The starting design was a 121-residue nanobody (VHH) directed at a Rhabditida protein, inferred by orthology with C. elegans to be the nuclear hormone receptor family member nhr-6.

Starting design: QVQLQESGGGLVQPGGSLRLSCAASGRISDNYDGSWFRQAPGKEREFVAVAYSGGRGTFYADSVQGRFTVSRDDAKNTVYLQMNSLKPEDTAVYYCAIILFRGELDYKRYWGQGTQVTVSS

Target, possibly a single domain of the protein: MFNDRITSGPSGLQSTTASSDPFGEDKLCAVCSDRAVCQHYGARTCEGCKGFFKRTVQKKAQYVCTGNKNCTIDKRFRSRCQYCRFQKCIAVGMVKEGKL

Backbone model:
């Protein structure tokens, strides 16, 4: 789950906004860089990309990219191209159950 | 059916460079993605880089962006990973993976055996 650790110092100085976490709990989704606390389907992913991958495989959905099949996928815009989002899910190692 | 042979791993100092190679054997079409993963001791396997088929470009993990370059040589069915500005945290076993597509949802992933990269002073 999220680590609510607050960066604090003796003077209250904030010299960095980096999301580093000495306890290793604050890792990023391999697909879209949203926060991700654990692996799903073999890759560290957020709940959004977990659900997207699950639905795509279950429904055997086929998507079309209106661009060049290399759209940028990040937290804010990951739903703009379902083709590229699924392509990245595969590329980062997501698999539906079992070892393929 | 598809066998992958990795090479190019080794011991290097921080700031150094290495180039990994992954040669695919057997009958494969050009419709494949070539990718690299790594796993450090006691850590989960993580994605590093992918070169998509059809000249569609590349994608990198945030931790290696700007330092690593993935490429393909389709005439040799070989995938490369050029690693520059290496850091101790890059120390891991690096695995090549090829995703062979026969259709949009009809694909199969193949894995290499891994090659050790050690970055230490």
């Amino acid at each position: 789950m999220f680590n609510d650790r607050i960066t604090s110092g003796p003077s209250g100085l904030q010299s960095t906004t980096a999301s580093s976490d000495p306890f290793g709990e604050d890792k990023l989704c391999a697909v879209c860089s949203d926060r991700a606390v654990c692996q799903h389907y073999g890759a560290r992913t957020c709940e959004g990309c977990k659900g997207f991958f699950k639905r795509t495989v279950q429904k055997k959905a086929q998507y079309v990219c209106t661009g060049n099949k290399n759209c940028t996928i990040d937290k804010r815009f990951r739903s703009r191209c379902q083709y590229c989002r699924f392509q990245k899910c595969i590329a980062v190692g997501m698999v539906k159950e079992g070892k393929l | 059916q598809v066998q992958l042979q990795e090479s190019g791993g080794g011991l290097v100092q921080p700031g150094g460079s290495l180039r990994l190679s992954c040669a695919a054997s057997g009958r494969i079409s050009d419709n494949y993605d070539g990718s690299w993963f790594r796993q450090a001791p006691g850590k989960e396997r993580e994605f590093v880089a992918v070169a998509y088929s059809g000249g569609r470009g590349t994608f990198y993990a945030d931790s290696v962006q700007g330092r690593f370059t993935v490429s393909r040589d389709d005439a040799k069915n070989t995938v490369y990973l050029q690693m520059n500005s290496l850091k101790p945290e890059d120390t891991a076993v690096y695995y090549c993976a090829i995703i062979l597509f026969r259709g949009e949802l009809d694909y199969k992933r193949y894995w290499g055996q891994g090659t050790q990269v050690t970055v230490s002073s």

Nothing was assayed: all structures and effects on binding were model predictions. Numbering runs sequentially along each chain, without an antibody scheme.

The nanobody sat on the end of a target helix and the loop following it. Framework residues F37 and F47, with V50 and Y52 of CDR2, covered the target from A91 to G93, while I99, F101 and Y107 of CDR3 gathered around target I90. Farther out, framework E44 hydrogen-bonded to target Q39 and formed a salt bridge with target R44. This design was the first reference, meaning the best design so far, on which new mutations were made and judged.

## Design 1: R56->I and R109->L

R56 in CDR2 lay against target K69, while R109 in CDR3 touched target G93 and hydrogen-bonded to the backbone of I90. Replacing both with branched hydrophobic residues yielded a much looser predicted binder. No reliable pose emerged, and this design alone could not apportion the loss between the mutations.

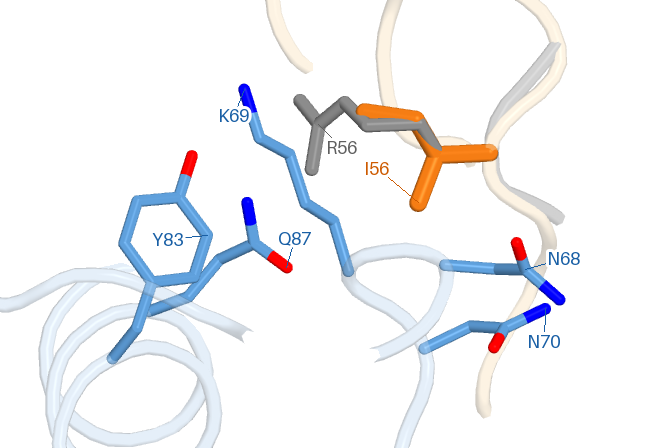
R56->I, overlaid on the earlier pose, with the old side chain gray, the new one orange, and target residues including K69 and Q87 blue. Here and below, any dashes link polar atoms that lie close in one sampled model; some don't hold up in repeat predictions, and the text doesn't count them.

## Design 2: Y107->Q

Y107 in CDR3, which rested on target I90, became glutamine. Predicted affinity was severely compromised, and the binder could not be placed with confidence. Glutamine probably lacked the broad ring face needed to cover this hydrophobic spot.

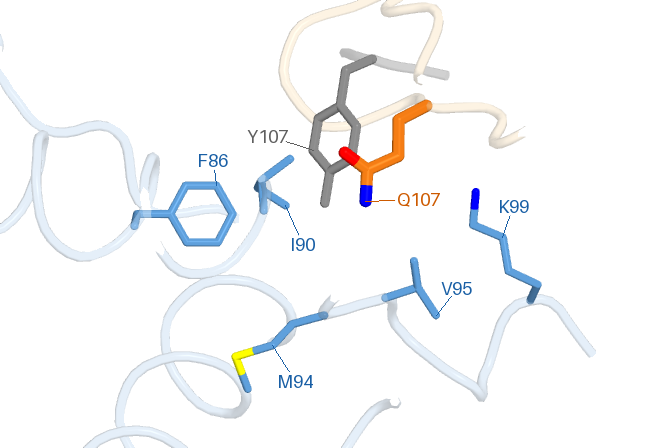
Y107->Q beside target F86, I90, M94 and V95.

## Design 3: R109->L

Leucine now replaced R109 alone, removing the side chain that touched target G93 and bonded to the I90 backbone. With this mutation, the binder was expected to fall far short of the reference. It found no convincing pose, perhaps because leucine gave up the hydrogen bond without adding enough packing. This loss could account for design 1, leaving the effect of R56->I unknown.

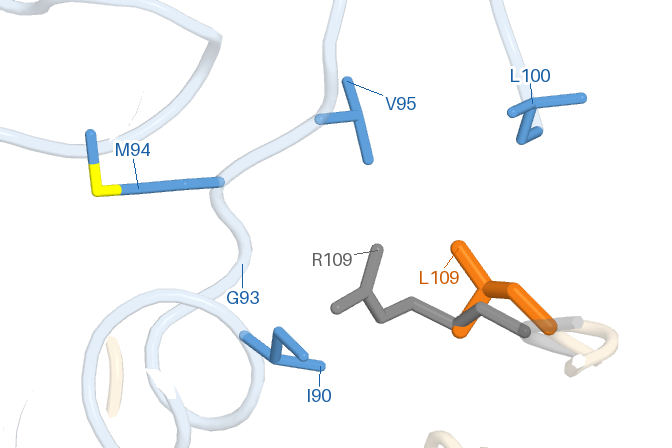
R109->L, overlaid on the earlier pose, near target I90, G93 and M94.

## Design 4: R56->Y and I99->L

R56 touched target K69, and I99 in CDR3 touched target I90. Introduced together, tyrosine and leucine greatly impaired predicted binding. The pose was too uncertain to interpret, so either the bulky ring at 56 or the altered branching at 99 could have been responsible.

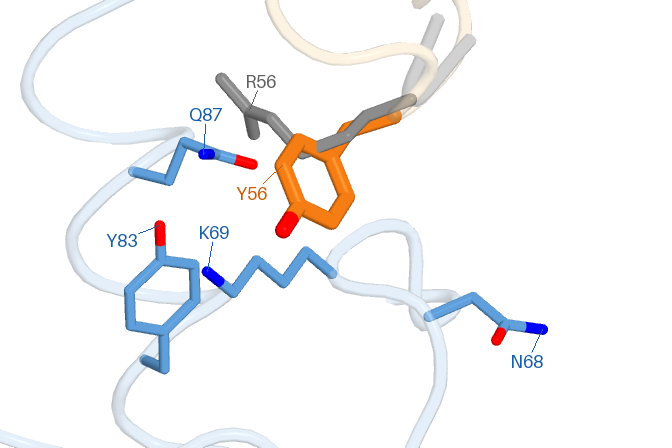
R56->Y, overlaid on the earlier pose, near target N68, K69, Y83 and Q87.

## Design 5: E104->Q

E104 in CDR3, which only grazed target Q62 and Y63, was exchanged for its neutral amide counterpart. Predicted affinity went up, and this design became the reference. Q104 settled against target Q62, Y83 and F86 and hydrogen-bonded to the backbone of Y63. An amide is easier to bury than a carboxylate and can donate hydrogen bonds, which likely allowed the closer fit.

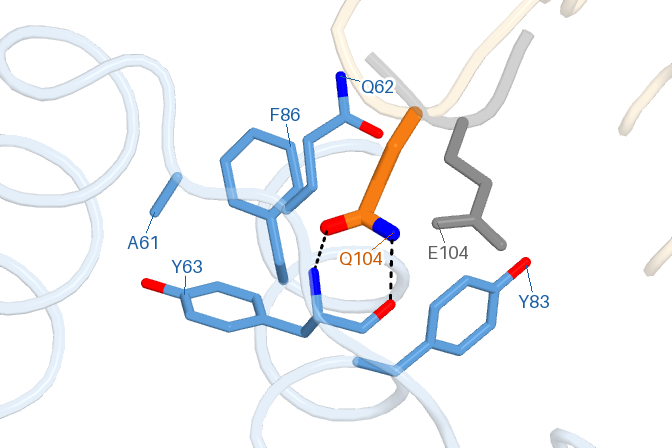
E104->Q, with the old binder overlaid on the new pose, among target Q62, Y63, Y83 and F86.

## Design 6: K108->Q

K108 in CDR3 had no lasting contact with the target. Glutamine there yielded a binder predicted to be roughly equivalent to the reference, and it was not kept. Q108 also made no lasting contact, so the lost charge probably mattered little.

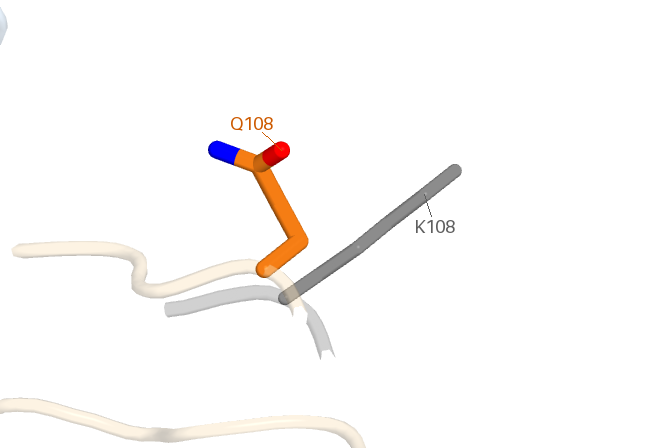
K108->Q, with no target residue close enough to draw.

## Design 7: R109->F

In the reference, R109 hydrogen-bonded to the backbone of target I90 and M94. With phenylalanine in its place, predicted affinity improved, and the mutation joined E104->Q in the reference. F109 lay against target I90, G93 and V95. Elsewhere, binder Y107 gained a hydrogen bond to the target M94 backbone, and binder K43 a salt bridge with target D26. The broad ring apparently repaid the lost hydrogen bonds as leucine had not, although leucine was tried before E104->Q was present.

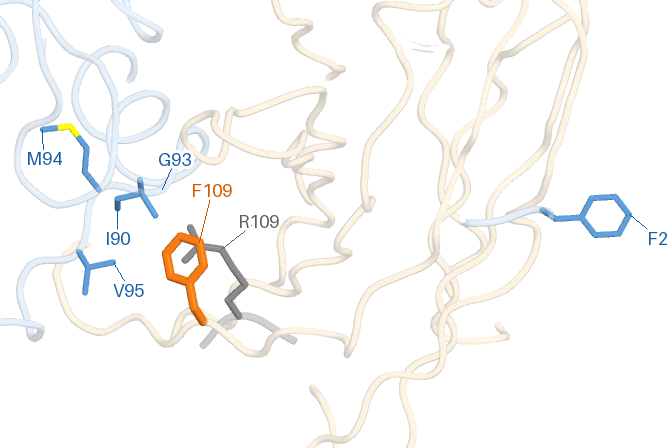
R109->F beside target I90, G93, M94 and V95.

## Design 8: L105->D

L105 in CDR3 leaned on target K60 and F86. With aspartate there, the binder was expected to underperform the reference by a wide margin. No dependable pose was found. The cost of burying a charge beside F86 probably outweighed any attraction to K60.

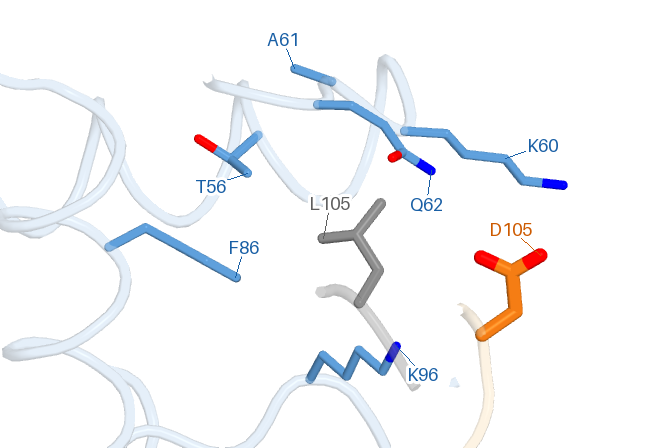
L105->D, overlaid on the earlier pose, near target T56, K60 and F86.

## Design 9: R56->S and L105->T

R56 touched target K69 and by now hydrogen-bonded to Q87, while L105 still met target K60 and F86. Introducing serine and threonine improved predicted binding, and both were carried into the new reference.

S56 only brushed target N68, K69, N70 and Q87, whereas T105 kept leucine's partners and added target T56. The salt bridge from binder K43 to target D26 disappeared, as did a hydrogen bond from binder D62 to target S33. Threonine, uncharged and partly hydrophobic, may have suited this site as aspartate had not, but neither mutation was tested alone, so neither could take the credit.

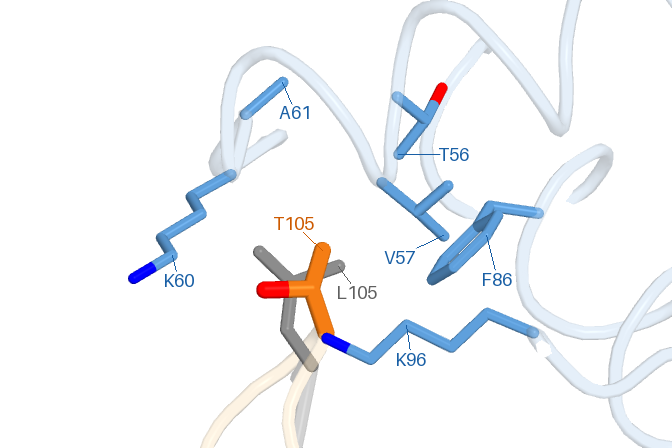
L105->T among target T56, V57, K60 and F86.

## Design 10: Q104->S

Q104 now contacted target Q62, Y63 and Y83 and bonded to the Y63 backbone. Predicted affinity for the serine variant dropped sharply. S104 kept the hydrogen bond and the contacts with Q62 and Y63, but no longer reached Y83. The pose shifted, and binder E44 lost its packing against target Q39 and its salt bridge with target R44. Glutamine's length therefore seemed to matter beyond its hydrogen bond.

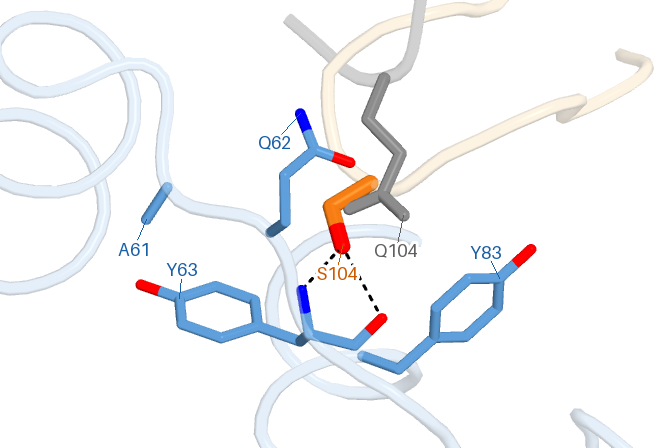
Q104->S beside target A61, Q62, Y63 and Y83.

## Design 11: S53->A

S53 in CDR2 made no persistent target contact. Alanine yielded a binder with about the same predicted affinity, so the reference stood. A53 did not engage the target either, suggesting that the hydroxyl was dispensable.

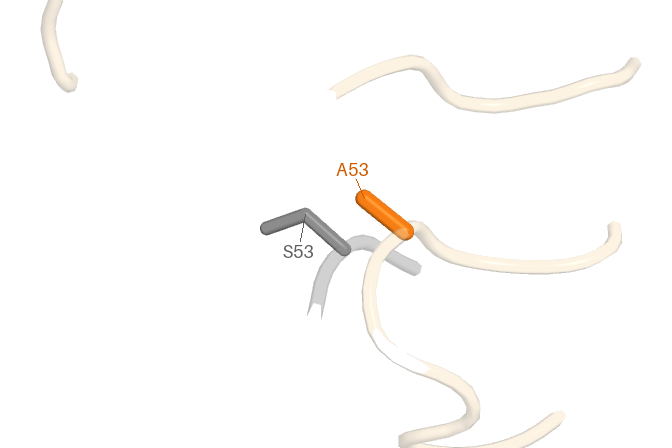
S53->A, with no target residue near enough to show.

## Design 12: F59->Y and I99->L

F59 in CDR2 rested on target K88, and I99 on target I90. With a hydroxyl added to the first and a methyl branch moved in the second, predicted affinity was badly compromised. Y59 met target A30 instead of K88, while L99 stayed on I90. Losing the K88 contact may have hurt, but I99->L had also appeared in design 4, and neither mutation was isolated.

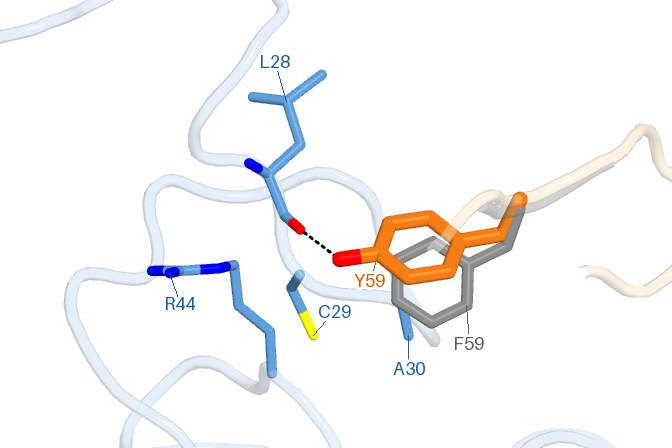
F59->Y, with the old binder overlaid on the new pose, near target L28, C29, A30 and R44.

## Design 13: F101->W and Q104->Y

F101 in CDR3 touched target I90, while Q104 lay against target Q62, Y63 and Y83 and bonded to the Y63 backbone. Carrying both larger side chains, the binder was expected to trail far behind the reference. W101 kept I90 and added target F86, but Y104 retained only Q62 and lost the hydrogen bond. The contacts pointed to position 104 as the likelier cause, without clearing the tryptophan.

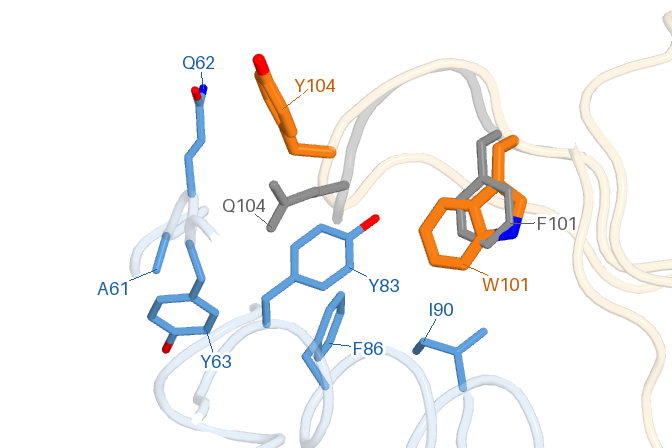
Q104->Y and F101->W with target Q62, Y63, Y83, F86 and I90.

## Design 14: D33->N

D33 in CDR1 had no stable partner on the target. Introducing asparagine had little effect on predicted binding, and it was not retained. N33 just grazed target Q87, probably too lightly to matter.

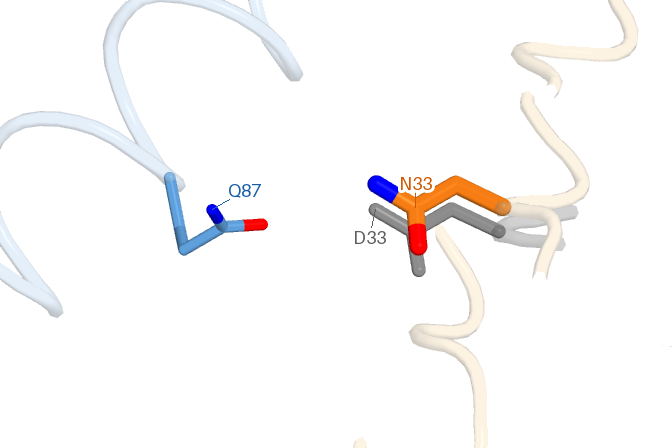
D33->N near target Q87.

## Design 15: K108->Q

K108, still without a lasting target contact, was changed to glutamine again, now in the updated reference. Predicted affinity stayed about the same, and lysine was kept. Q108 remained unengaged. Binder R45 gained a contact with target L100 and binder Y52 lost one with target A91, with no evident net effect.

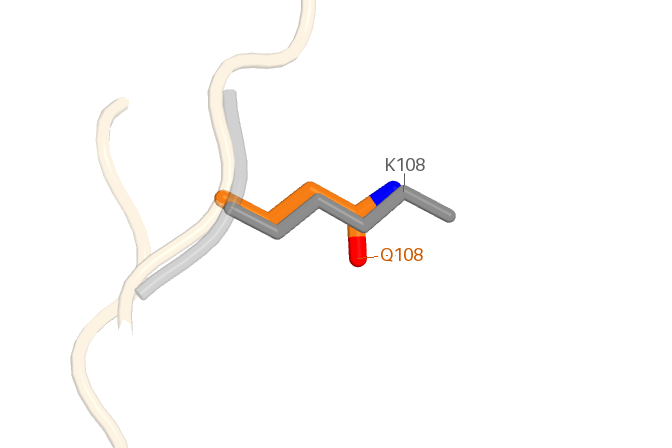
K108->Q, with no target residue within drawing distance.

## Design 16: Y52->F

Y52 in CDR2 lay against target Q87 and A91. Removing its hydroxyl yielded a binder predicted to be on a par with the reference, which stayed unchanged. F52 kept both contacts, and binder S35 gained a hydrogen bond to the target A91 backbone. The ring appeared to do the work at this position.

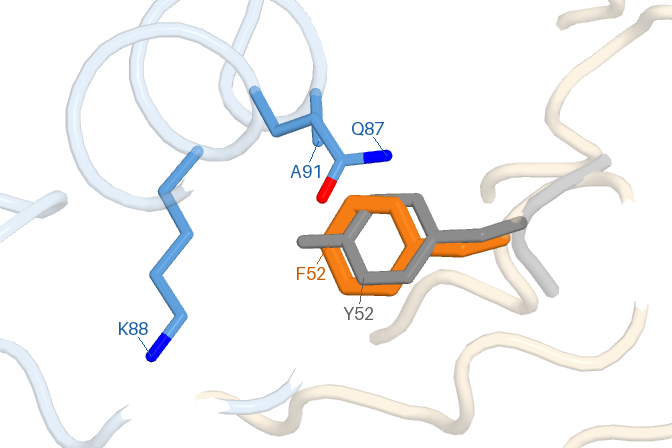
Y52->F beside target Q87, K88 and A91.

## Design 17: Y107->I

Y107 covered target I90 and hydrogen-bonded to the M94 backbone. With isoleucine there, the binder was expected to bind far more weakly than the reference, and no trustworthy pose emerged. Since glutamine had also failed, neither polarity nor hydrophobicity alone seemed to replace tyrosine's long, hydroxyl-tipped ring.

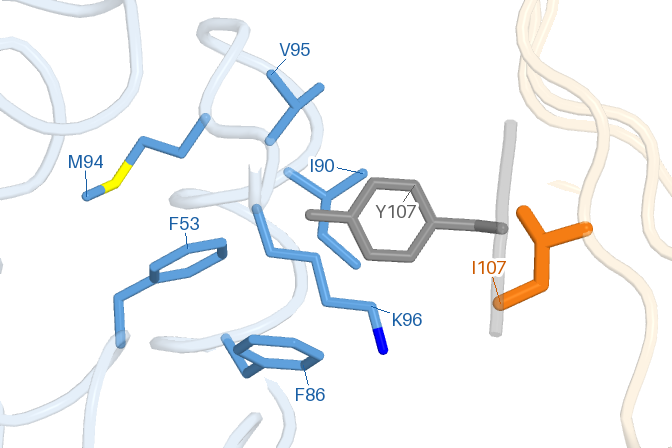
Y107->I, overlaid on the earlier pose, near target F86, I90, M94 and V95.

## The final design and what the target favored

The best design overall was design 9, carrying R56->S, E104->Q, L105->T and R109->F. It was predicted to bind far better than the start, with moderate confidence in the modelled interface.

Final design: QVQLQESGGGLVQPGGSLRLSCAASGRISDNYDGSWFRQAPGKEREFVAVAYSGGSGTFYADSVQGRFTVSRDDAKNTVYLQMNSLKPEDTAVYYCAIILFRGQTDYKFYWGQGTQVTVSS

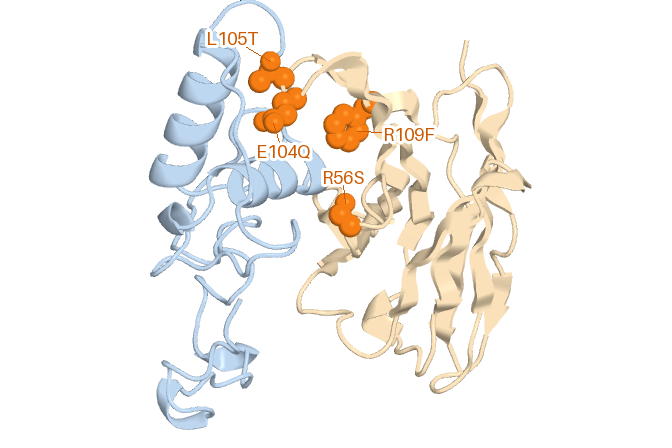
The final complex, with the target pale blue, the binder pale orange and the side chains that differ from the start as orange spheres.

The predictions favored a hydrophobic, largely aromatic cluster around target I90, supplied by binder I99, F101, Y107 and F109. Tyrosine was preferred at 107, where it also reached the target backbone, and phenylalanine at 109. Binder F37, F47, V50 and a ring at 52 covered target A91 to G93, with binder F59 on target K88 and binder E44 paired with target R44, although positions 37, 44, 47 and 50 were never varied.

Beside that cluster, the predictions favored glutamine at binder position 104, neutral and long enough to reach both target Y83 and the Y63 backbone. Position 105 accepted uncharged leucine or threonine against target K60 and F86, the latter tested only alongside serine at 56.

The binder changes to avoid, by these predictions, were non-aromatic replacements at 107, leucine at 109, negative charge at 104 or 105, and a short side chain at 104. The pairs containing I99->L and the joint enlargement of 101 and 104 also fared poorly, though individual blame remained uncertain. Conservative mutations at 33, 52, 53 and 108 made little predicted difference.